# Edits to a minibinder against a Streptomyces AraC family regulator

The target was an AraC family transcriptional regulator from Streptomyces, or possibly one domain of it.

Target sequence: MTLLTQSTTLARPSHRLVEIYDSDAYRTDSTAVAAAERNVVGSNGYHLYLFSLQSDLEVEVTVRVWDEPQPSPGEAEDFTEVSLESESGILVIGQFAFGPAAEMSLPRPGVYEGHVSWTGRIAAAEYYEHALRQIEDDWSTARIRQLWHDNPQPEQYTLDLWYVRESEPADDEVD

Starting binder sequence: SKLSARDRYIIEQIKEAIAYMRANGFDPWAAELLRREFDERADDDDDDPEAVEIVDDLIEAALNQ

Modelled complex:
């Protein structure tokens, strides 16, 4: 097994949500959002949502693409299985109201399968509570933003993907 | 009353989000998420009534684009 490519970025959640989607196919889905709110991760196969524990701190999103399927994490791990179609072969890490945090090229366009695992949510919540007590009324917005950015233990979400098949033909090719 | 640093931070985040949406197109769903985020934060402490009014005005103005 070989890691083909990897990308890591920090993203600002909007109402605890971070999104991952194909650059040519932005398709919001309230059912998938509701699933993420219940299960940390929700997806409709085109658009993936991550539901963080809070909205003030940035979260770390790592995407890894493998040349073959990876074993699922053990039952003691926080994870869920996902499918994600990327017709363009470019994934966007989206920040809803703040715009894209990053883009990542996949080895090829098509349908990917994999899993999302997460860690560090409790440590980030502890940092958040401690940091809130430090904020004084004379702090600037920039100082507060720096405090959120300086979190040494962000929530971490890892998407592990592998290619499984080509996308179905576009609608304008249907007969 | 004088706005806390936290309330000023929240207001600036909402302004930044509205500016992004104006440059890239308004999405009512994004505006709804901003409103929900503010409402959720109100459960942490009593919010300053001035901050609540400013946020409500900003969100309402954005929706009437």
């Amino acid at each position: 097994m070989t890691l083909l490519t990897q990308s890591t970025t920090l993203a600002r959640p909007s109402h605890r949500l971070v999104e991952i989607y194909d650059s040519d196919a932005y398709r919001t889905d309230s059912t998938a959002v509701a699933a993420a709110e219940r299960n940390v991760v929700g997806s409709n196969g085109y658009h993936l949502y991550l539901f963080s524990l809070q909205s003030d701190l940035e979260v770390e999103v790592t995407v890894r693409v493998w040349d073959e399927p990876q074993p699922s994490p053990g039952e003691a791990e926080d994870f869920t299985e996902v499918s994600l179609e990327s017709e363009s072969g470019i994934l966007v890490i989206g920040q809803f109201a703040f715009g894209p945090a990053a883009e990542m090229s996949l080895p090829r366009p098509g349908v990917y399968e994999g899993h999302v695992s997460w860690t560090g949510r409790i440590a980030a919540a502890e940092y958040y509570e401690h940091a809130l007590r430090q904020i004084e009324d004379d702090w600037s917005t920039a100082r507060i933003r720096q405090l959120w950015h300086d979190n040494p233990q962000p929530e971490q979400y890892t998407l592990d993907l592998w290619y499984v098949r080509e996308s179905e033909p576009a609608d304008d090719e249907v007969d | 009353s004088k706005l806390s640093a936290r309330d000023r931070y929240i207001i600036e985040q909402i302004k930044e989000a509205i500016a992004y949406m104006r440059a890239n197109g308004f999405d009512p769903w994004a505006a709804e998420l901003l409103r929900r985020e503010f409402d959720e934060r109100a459960d942490d402490d009593d919010d300053d009534p001035e901050a609540v009014e400013i946020v409500d005005d900003l969100i309402e103005a954005a929706l009437n684009q």

All structures and binding outcomes described here were predicted by computation, and none was measured.

## Isoleucine in place of Leu33

With isoleucine in place of Leu33, in the binder's second helix, predicted affinity rose. Leucine had rested against the target's His15 and Phe96, whereas isoleucine met Ser14 and Phe96. Branching nearer the backbone may have suited the space between these target loop and strand residues. The mutant became the baseline.

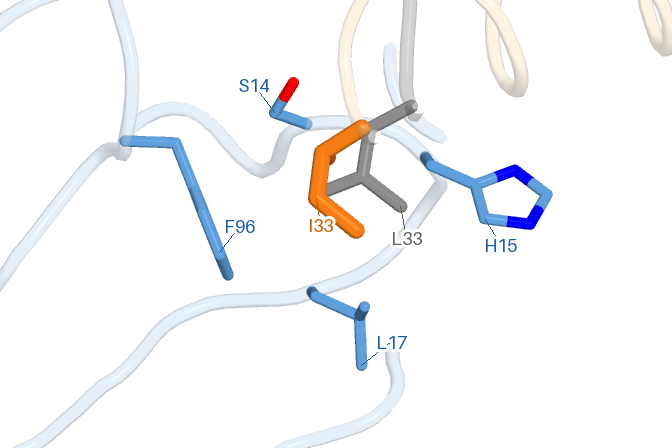
Isoleucine (orange) in place of the binder's Leu33 (gray), with the target's Ser14, His15 and Phe96 in blue. These views use one predicted model apiece and draw its polar contacts as dashes; the description keeps to bonds found in a majority of the models.

## Valine in place of Ala30 and of Ile33

Valine at both second-helix positions lowered predicted affinity. Residue 30 kept the target's Ala97 but lost Phe96, residue 33 kept Phe96 but lost Ser14, and the binder's Tyr20 left the target's Phe98. Enlarging one side chain while shortening the other may have loosened the hydrophobic fit. Neither edit was kept.

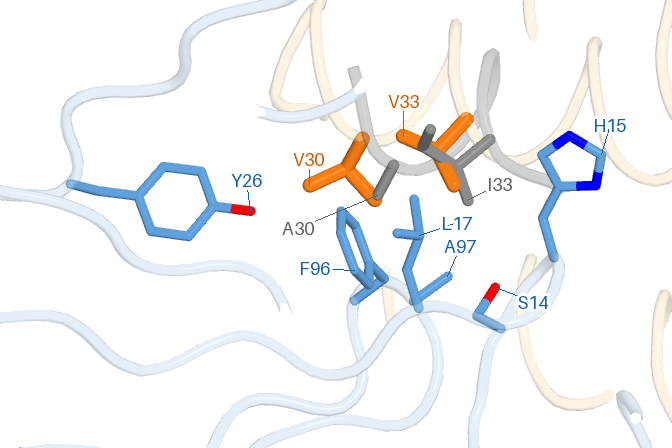
Valines in place of Ala30 and Ile33, near the target's Ser14, Phe96 and Ala97.

## Lysine in place of Glu16 and of Leu34

Lysines at position 16 in the first helix and 34 in the second brought a large fall in predicted affinity, and the binder could no longer be placed reliably. Glu16 had formed a salt bridge with the target's Arg145, which lysine would be expected to repel. Leu34 had only grazed the target, but may have supported the binder's fold. Either edit could have been responsible, and the baseline stood.

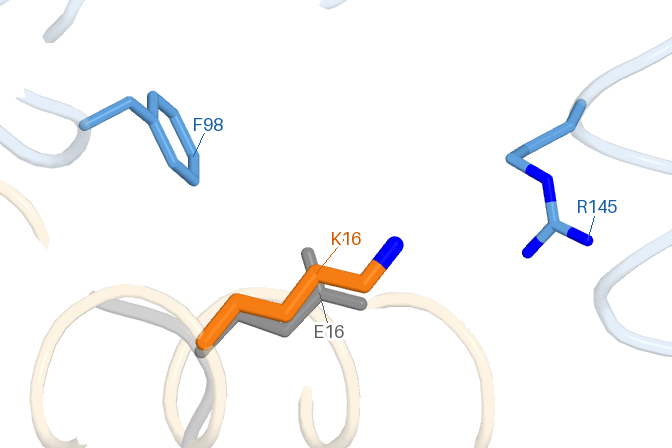
Lysine in place of Glu16, with the target's Phe98 and Arg145.

## Isoleucine in place of Glu37

Predicted affinity fell with isoleucine in place of Glu37, in the second helix. Glutamate had lain against the target's His15 and hydrogen-bonded to its backbone. Isoleucine, whose side chain cannot form such a bond, merely brushed the target's Ser14, His15 and Ala97. The lost polar anchor probably mattered, and the edit was dropped.

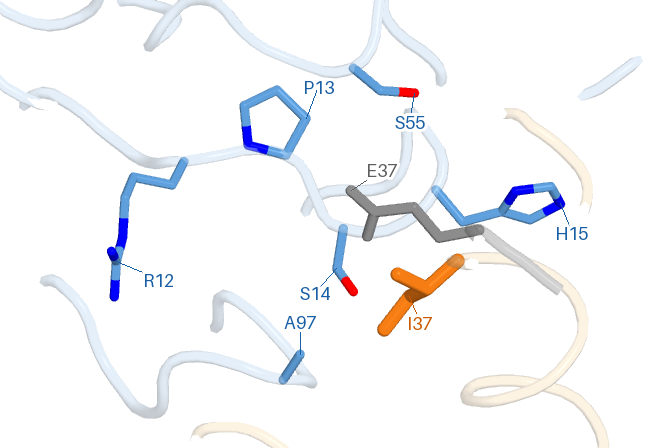
Isoleucine in place of Glu37, beside the target's Ser14, His15 and Ala97.

## Leucine in place of Arg8, glutamine in place of Arg41

Leucine in the first helix and glutamine in the second together cut predicted affinity sharply, leaving the binding geometry uncertain. Arg8 had hydrogen-bonded to the backbone of the target's Asp137 and Trp139. Arg41 had paired with the target's Asp56, despite lying near its like-charged Arg12. Leucine lacks side-chain donors and glutamine lacks charge, so either loss could have counted. Both arginines stayed.

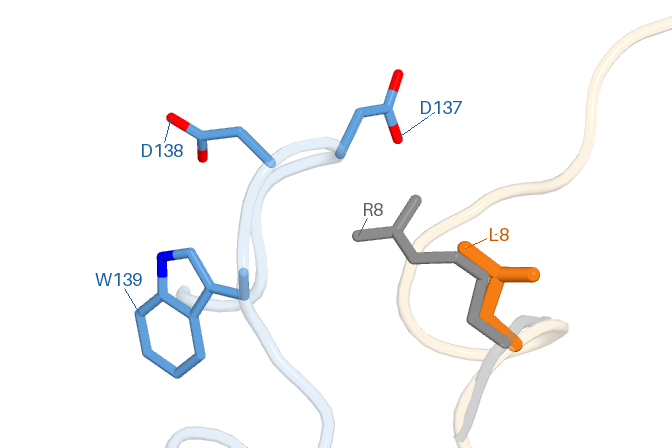
Leucine in place of Arg8, by the target's Asp137, Asp138 and Trp139.

## Tyrosine in place of Arg36, serine in place of Glu40

Tyrosine and serine, a turn apart in the second helix, raised predicted affinity. Tyrosine lay against the target's His15 as arginine had, while serine gave up glutamate's hydrogen bond to it. The binder's Ile33 gained packing and a backbone hydrogen bond with His15, although its Trp29 lost contact with the target. An aromatic neighbour may have suited the histidine ring, but the edits were not tested separately. Both entered the baseline.

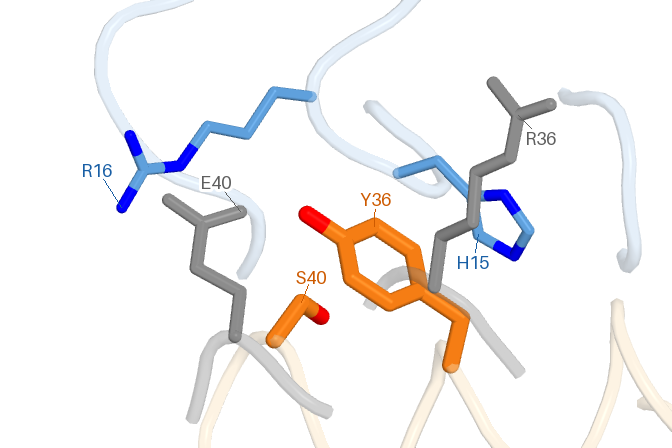
Tyrosine in place of Arg36 and serine in place of Glu40, with the target's His15 and Arg16.

## Glycine in place of Ala5, valine in place of Gln13

Predicted affinity rose when glycine and valine entered the first helix. Ala5 had touched the target's Asp137 and Trp139, whereas glycine made a backbone-to-backbone hydrogen bond with Asp137. Valine lost glutamine's hydrogen bond to the target's Arg12 but stayed against Phe98, a natural partner for a nonpolar side chain. The binder's Ser4 also reached Asp137, and its Tyr9 hydrogen-bonded to the target's Asp56. The helix may have settled more closely, though neither edit alone could be credited. Both were carried forward.

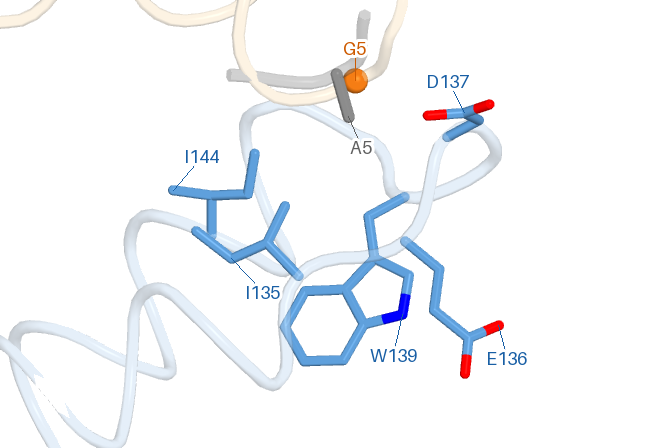
Glycine in place of Ala5, near the target's Asp137 and Trp139.

## Aspartate in place of Glu37

Aspartate in place of Glu37 caused a steep fall in predicted affinity. In this baseline, glutamate hydrogen-bonded to the target's Ser14 and His15 and lay against His15, Ala97 and Phe98. Aspartate touched Ser14 and bonded to the His15 backbone, but no longer reached Ala97 or Phe98. Since the charge was unchanged, length appeared to matter. Glutamate was retained.

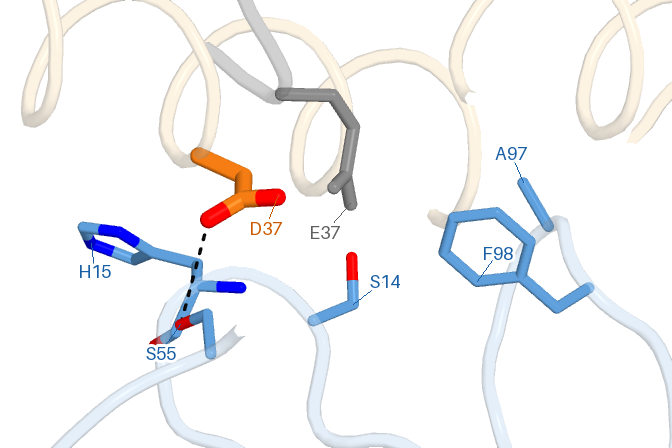
Aspartate in place of Glu37, with the target's Ser14, His15, Ala97 and Phe98.

## Leucine in place of Glu37

With leucine at the same position, predicted affinity fell far below the baseline. Leucine touched the target's Ser14, Ala97 and Phe98 but made no hydrogen bonds, and the binder's Tyr9 lost the target's Asp56. Taken with isoleucine and aspartate, this suggested that the site needed both reach and a polar tip. The mutant was discarded.

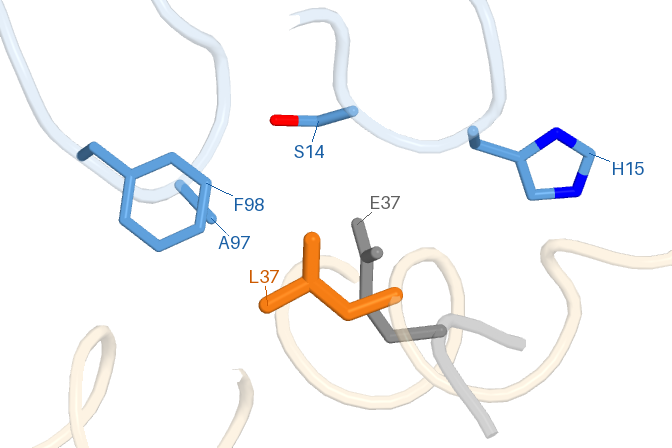
Leucine in place of Glu37, facing the target's Ser14, His15, Ala97 and Phe98.

## Histidine in place of Gly5, glutamate in place of Arg6

Histidine and glutamate at the start of the first helix lowered predicted affinity greatly. Histidine hydrogen-bonded to the target's Asp137 and added packing on Ile135, Glu136, Asp137 and Ile144, while glutamate lost arginine's faint contacts. However, the binder's Ser4 left Asp137 and its Tyr9 left the target's Asp56. Added bulk may have shifted the helix, or added negative charge may have suited the acidic target loop poorly. Neither edit was kept.

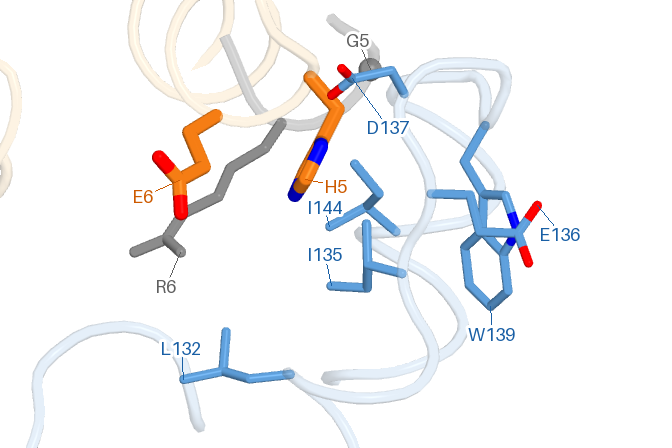
Histidine in place of Gly5 and glutamate in place of Arg6, along the target's Ile135, Glu136 and Asp137.

## Alanine in place of Gly5, lysine in place of Arg6

Alanine and lysine at these positions left predicted affinity about level. Alanine traded glycine's backbone hydrogen bond for contact with the target's Asp137 and Trp139, and lysine rested on the target's Leu132, which arginine had only skimmed. Glycine therefore seemed dispensable, at least alongside lysine. The baseline was unchanged.

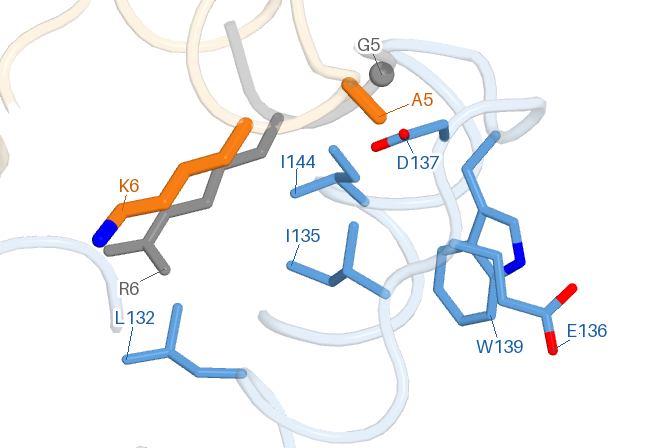
Alanine in place of Gly5 and lysine in place of Arg6, near the target's Leu132, Asp137 and Trp139.

## Alanine in place of Arg6, methionine in place of Tyr20

Predicted affinity fell with alanine and methionine in the first helix. Residue 6 was marginal to the interface before and after. Tyr20 had covered the target's Phe98, Gly99 and Pro100, but methionine reached only Phe98. Losing a flat ring across this strand was the likelier cause, although it was not isolated. Both edits were dropped.

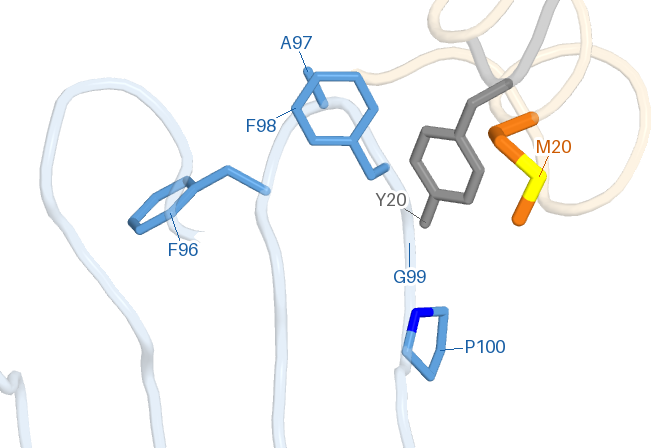
Methionine in place of Tyr20, over the target's Phe98, Gly99 and Pro100.

## Arginine in place of Tyr36, alanine in place of Arg41

Arginine and alanine in the second helix produced a large fall in predicted affinity. Residue 36 still lay against the target's His15. Alanine, however, lost Arg41's salt bridge to the target's Asp56 and its hydrogen bond to the Ser55 backbone, and the binder's Tyr9 also left Asp56. This pointed to Arg41 as an anchor, though removing tyrosine may have contributed. The baseline stood.

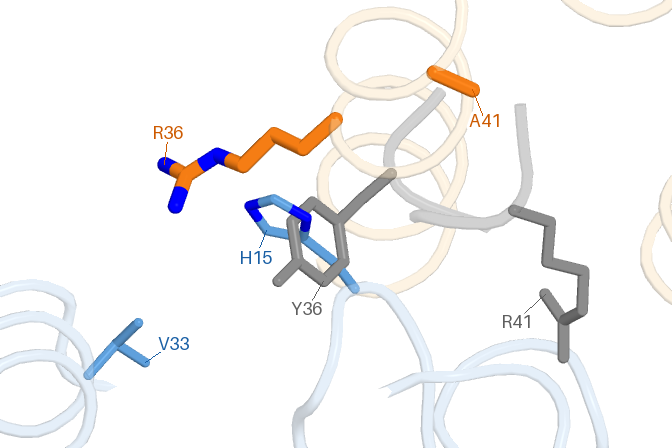
Arginine in place of Tyr36 and alanine in place of Arg41, with the earlier binder laid onto the new pose and the target's His15 and Val33 drawn.

## Tryptophan in place of Leu3, methionine in place of Ile33

Predicted affinity fell sharply with tryptophan in the binder's opening loop and methionine in its second helix. Tryptophan, like leucine, hardly met the target's Asp137. Methionine still touched the target's His15 and Phe96, but the backbone hydrogen bond to His15 disappeared, as did the packing of the binder's Glu37 on it. A longer, flexible side chain may have unsettled this region, though the contacts did not clearly explain so large a fall. Neither edit was adopted.

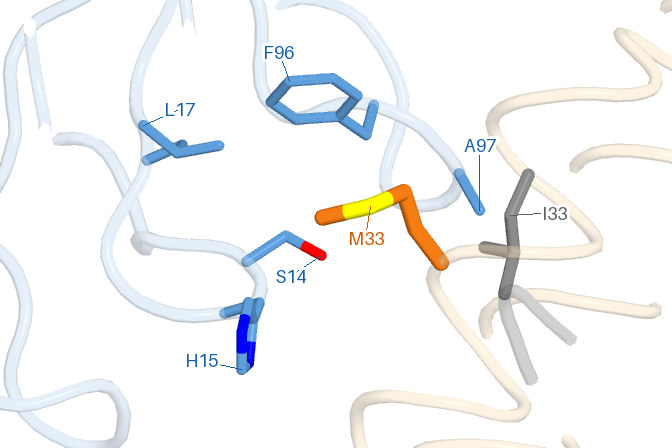
Methionine in place of Ile33, beside the target's Ser14, His15 and Phe96.

## Isoleucine in place of Arg6, glutamine in place of Glu12

Isoleucine and glutamine in the first helix made little difference to predicted affinity. Isoleucine gained a hydrophobic contact with the target's Ile135, while glutamine loosened glutamate's contact with the target's Thr141. Both positions may have been peripheral, or small effects may have cancelled. The baseline was retained.

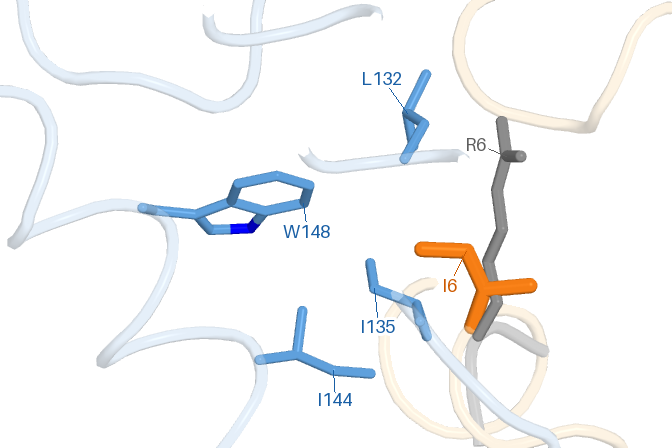
Isoleucine in place of Arg6, near the target's Leu132, Ile135 and Ile144.

## Methionine in place of Ala17, leucine in place of Glu37

Methionine in the first helix, combined with leucine in the second, sent predicted affinity far down and left no dependable model of the complex. Ala17 had sat against the target's Ala97 and Phe98, where methionine may have lacked room. Leucine alone had already lowered predicted affinity greatly, so methionine's share was unknown. The mutant was set aside.

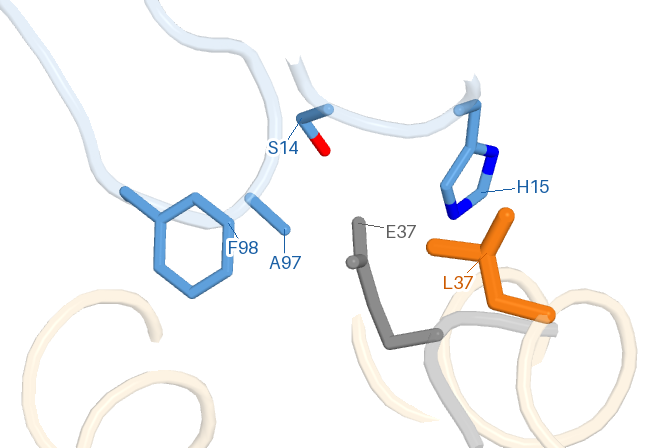
Leucine in place of Glu37, with the mutant laid onto the earlier pose near the target's Ser14, His15, Ala97 and Phe98.

## Valine in place of Arg6

Predicted affinity held roughly steady with valine in place of Arg6. Valine packed against the target's Ile135, which arginine had scarcely reached, while the binder's Ser4 lost the target's Asp137. Neither a positive charge nor this small hydrophobic contact appeared decisive, and the edit was not carried forward.

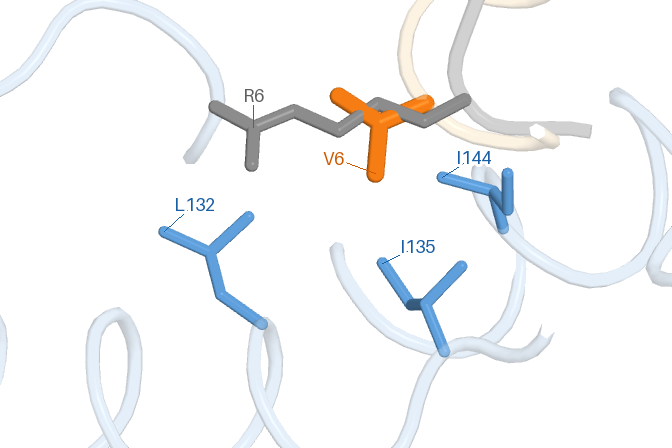
Valine in place of Arg6, with the target's Leu132, Ile135 and Ile144.

## The resulting design

The best design carried glycine in place of Ala5, valine in place of Gln13, isoleucine in place of Leu33, tyrosine in place of Arg36 and serine in place of Glu40. Its predicted affinity was far above that of the starting binder, and its interface was modelled with confidence.

Final binder sequence: SKLSGRDRYIIEVIKEAIAYMRANGFDPWAAEILRYEFDSRADDDDDDPEAVEIVDDLIEAALNQ

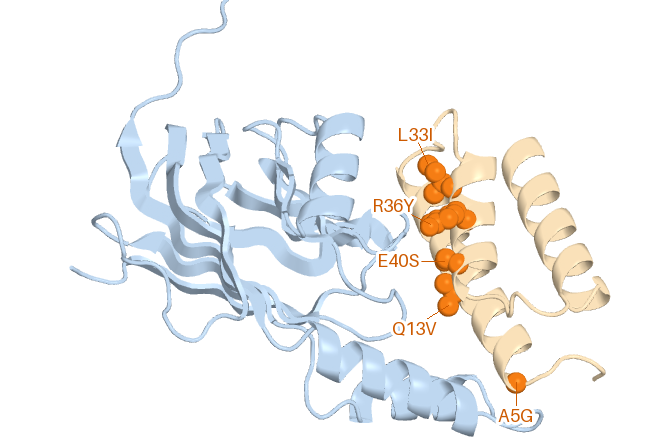
The whole final complex, with the target pale blue, the binder pale orange and the side chains that differ from the start as orange spheres.

## What the predictions favored

The clearest preference was for glutamate at binder position 37, long enough to lie on the target's Ala97 and Phe98 while hydrogen-bonding to Ser14 and His15. Nearby, isoleucine was preferred to leucine at position 33, and tyrosine at 36 was favored together with serine at 40. Around the target's Phe98, the best design placed valine at 13, a small alanine at 17 and an aromatic ring at 20.

Charged anchors surrounded this patch: the binder's Arg8 on the backbone of the target's Asp137 and Trp139, Glu16 with the target's Arg12 and Arg145, and Arg41 with the target's Asp56. Their importance was inferred from contacts and paired edits only. The binder's Tyr9, never varied, linked the target's Asp56 to Ile144, Arg145 and Trp148. Position 5 accepted glycine or alanine, and position 6 tolerated basic or branched nonpolar side chains.

The predictions argued against shortening Glu37 or making it nonpolar. Less certainly, they disfavored removing or reversing the anchoring charges, losing the ring at 20, using valine or methionine at 33, and adding bulk at 5 or 17.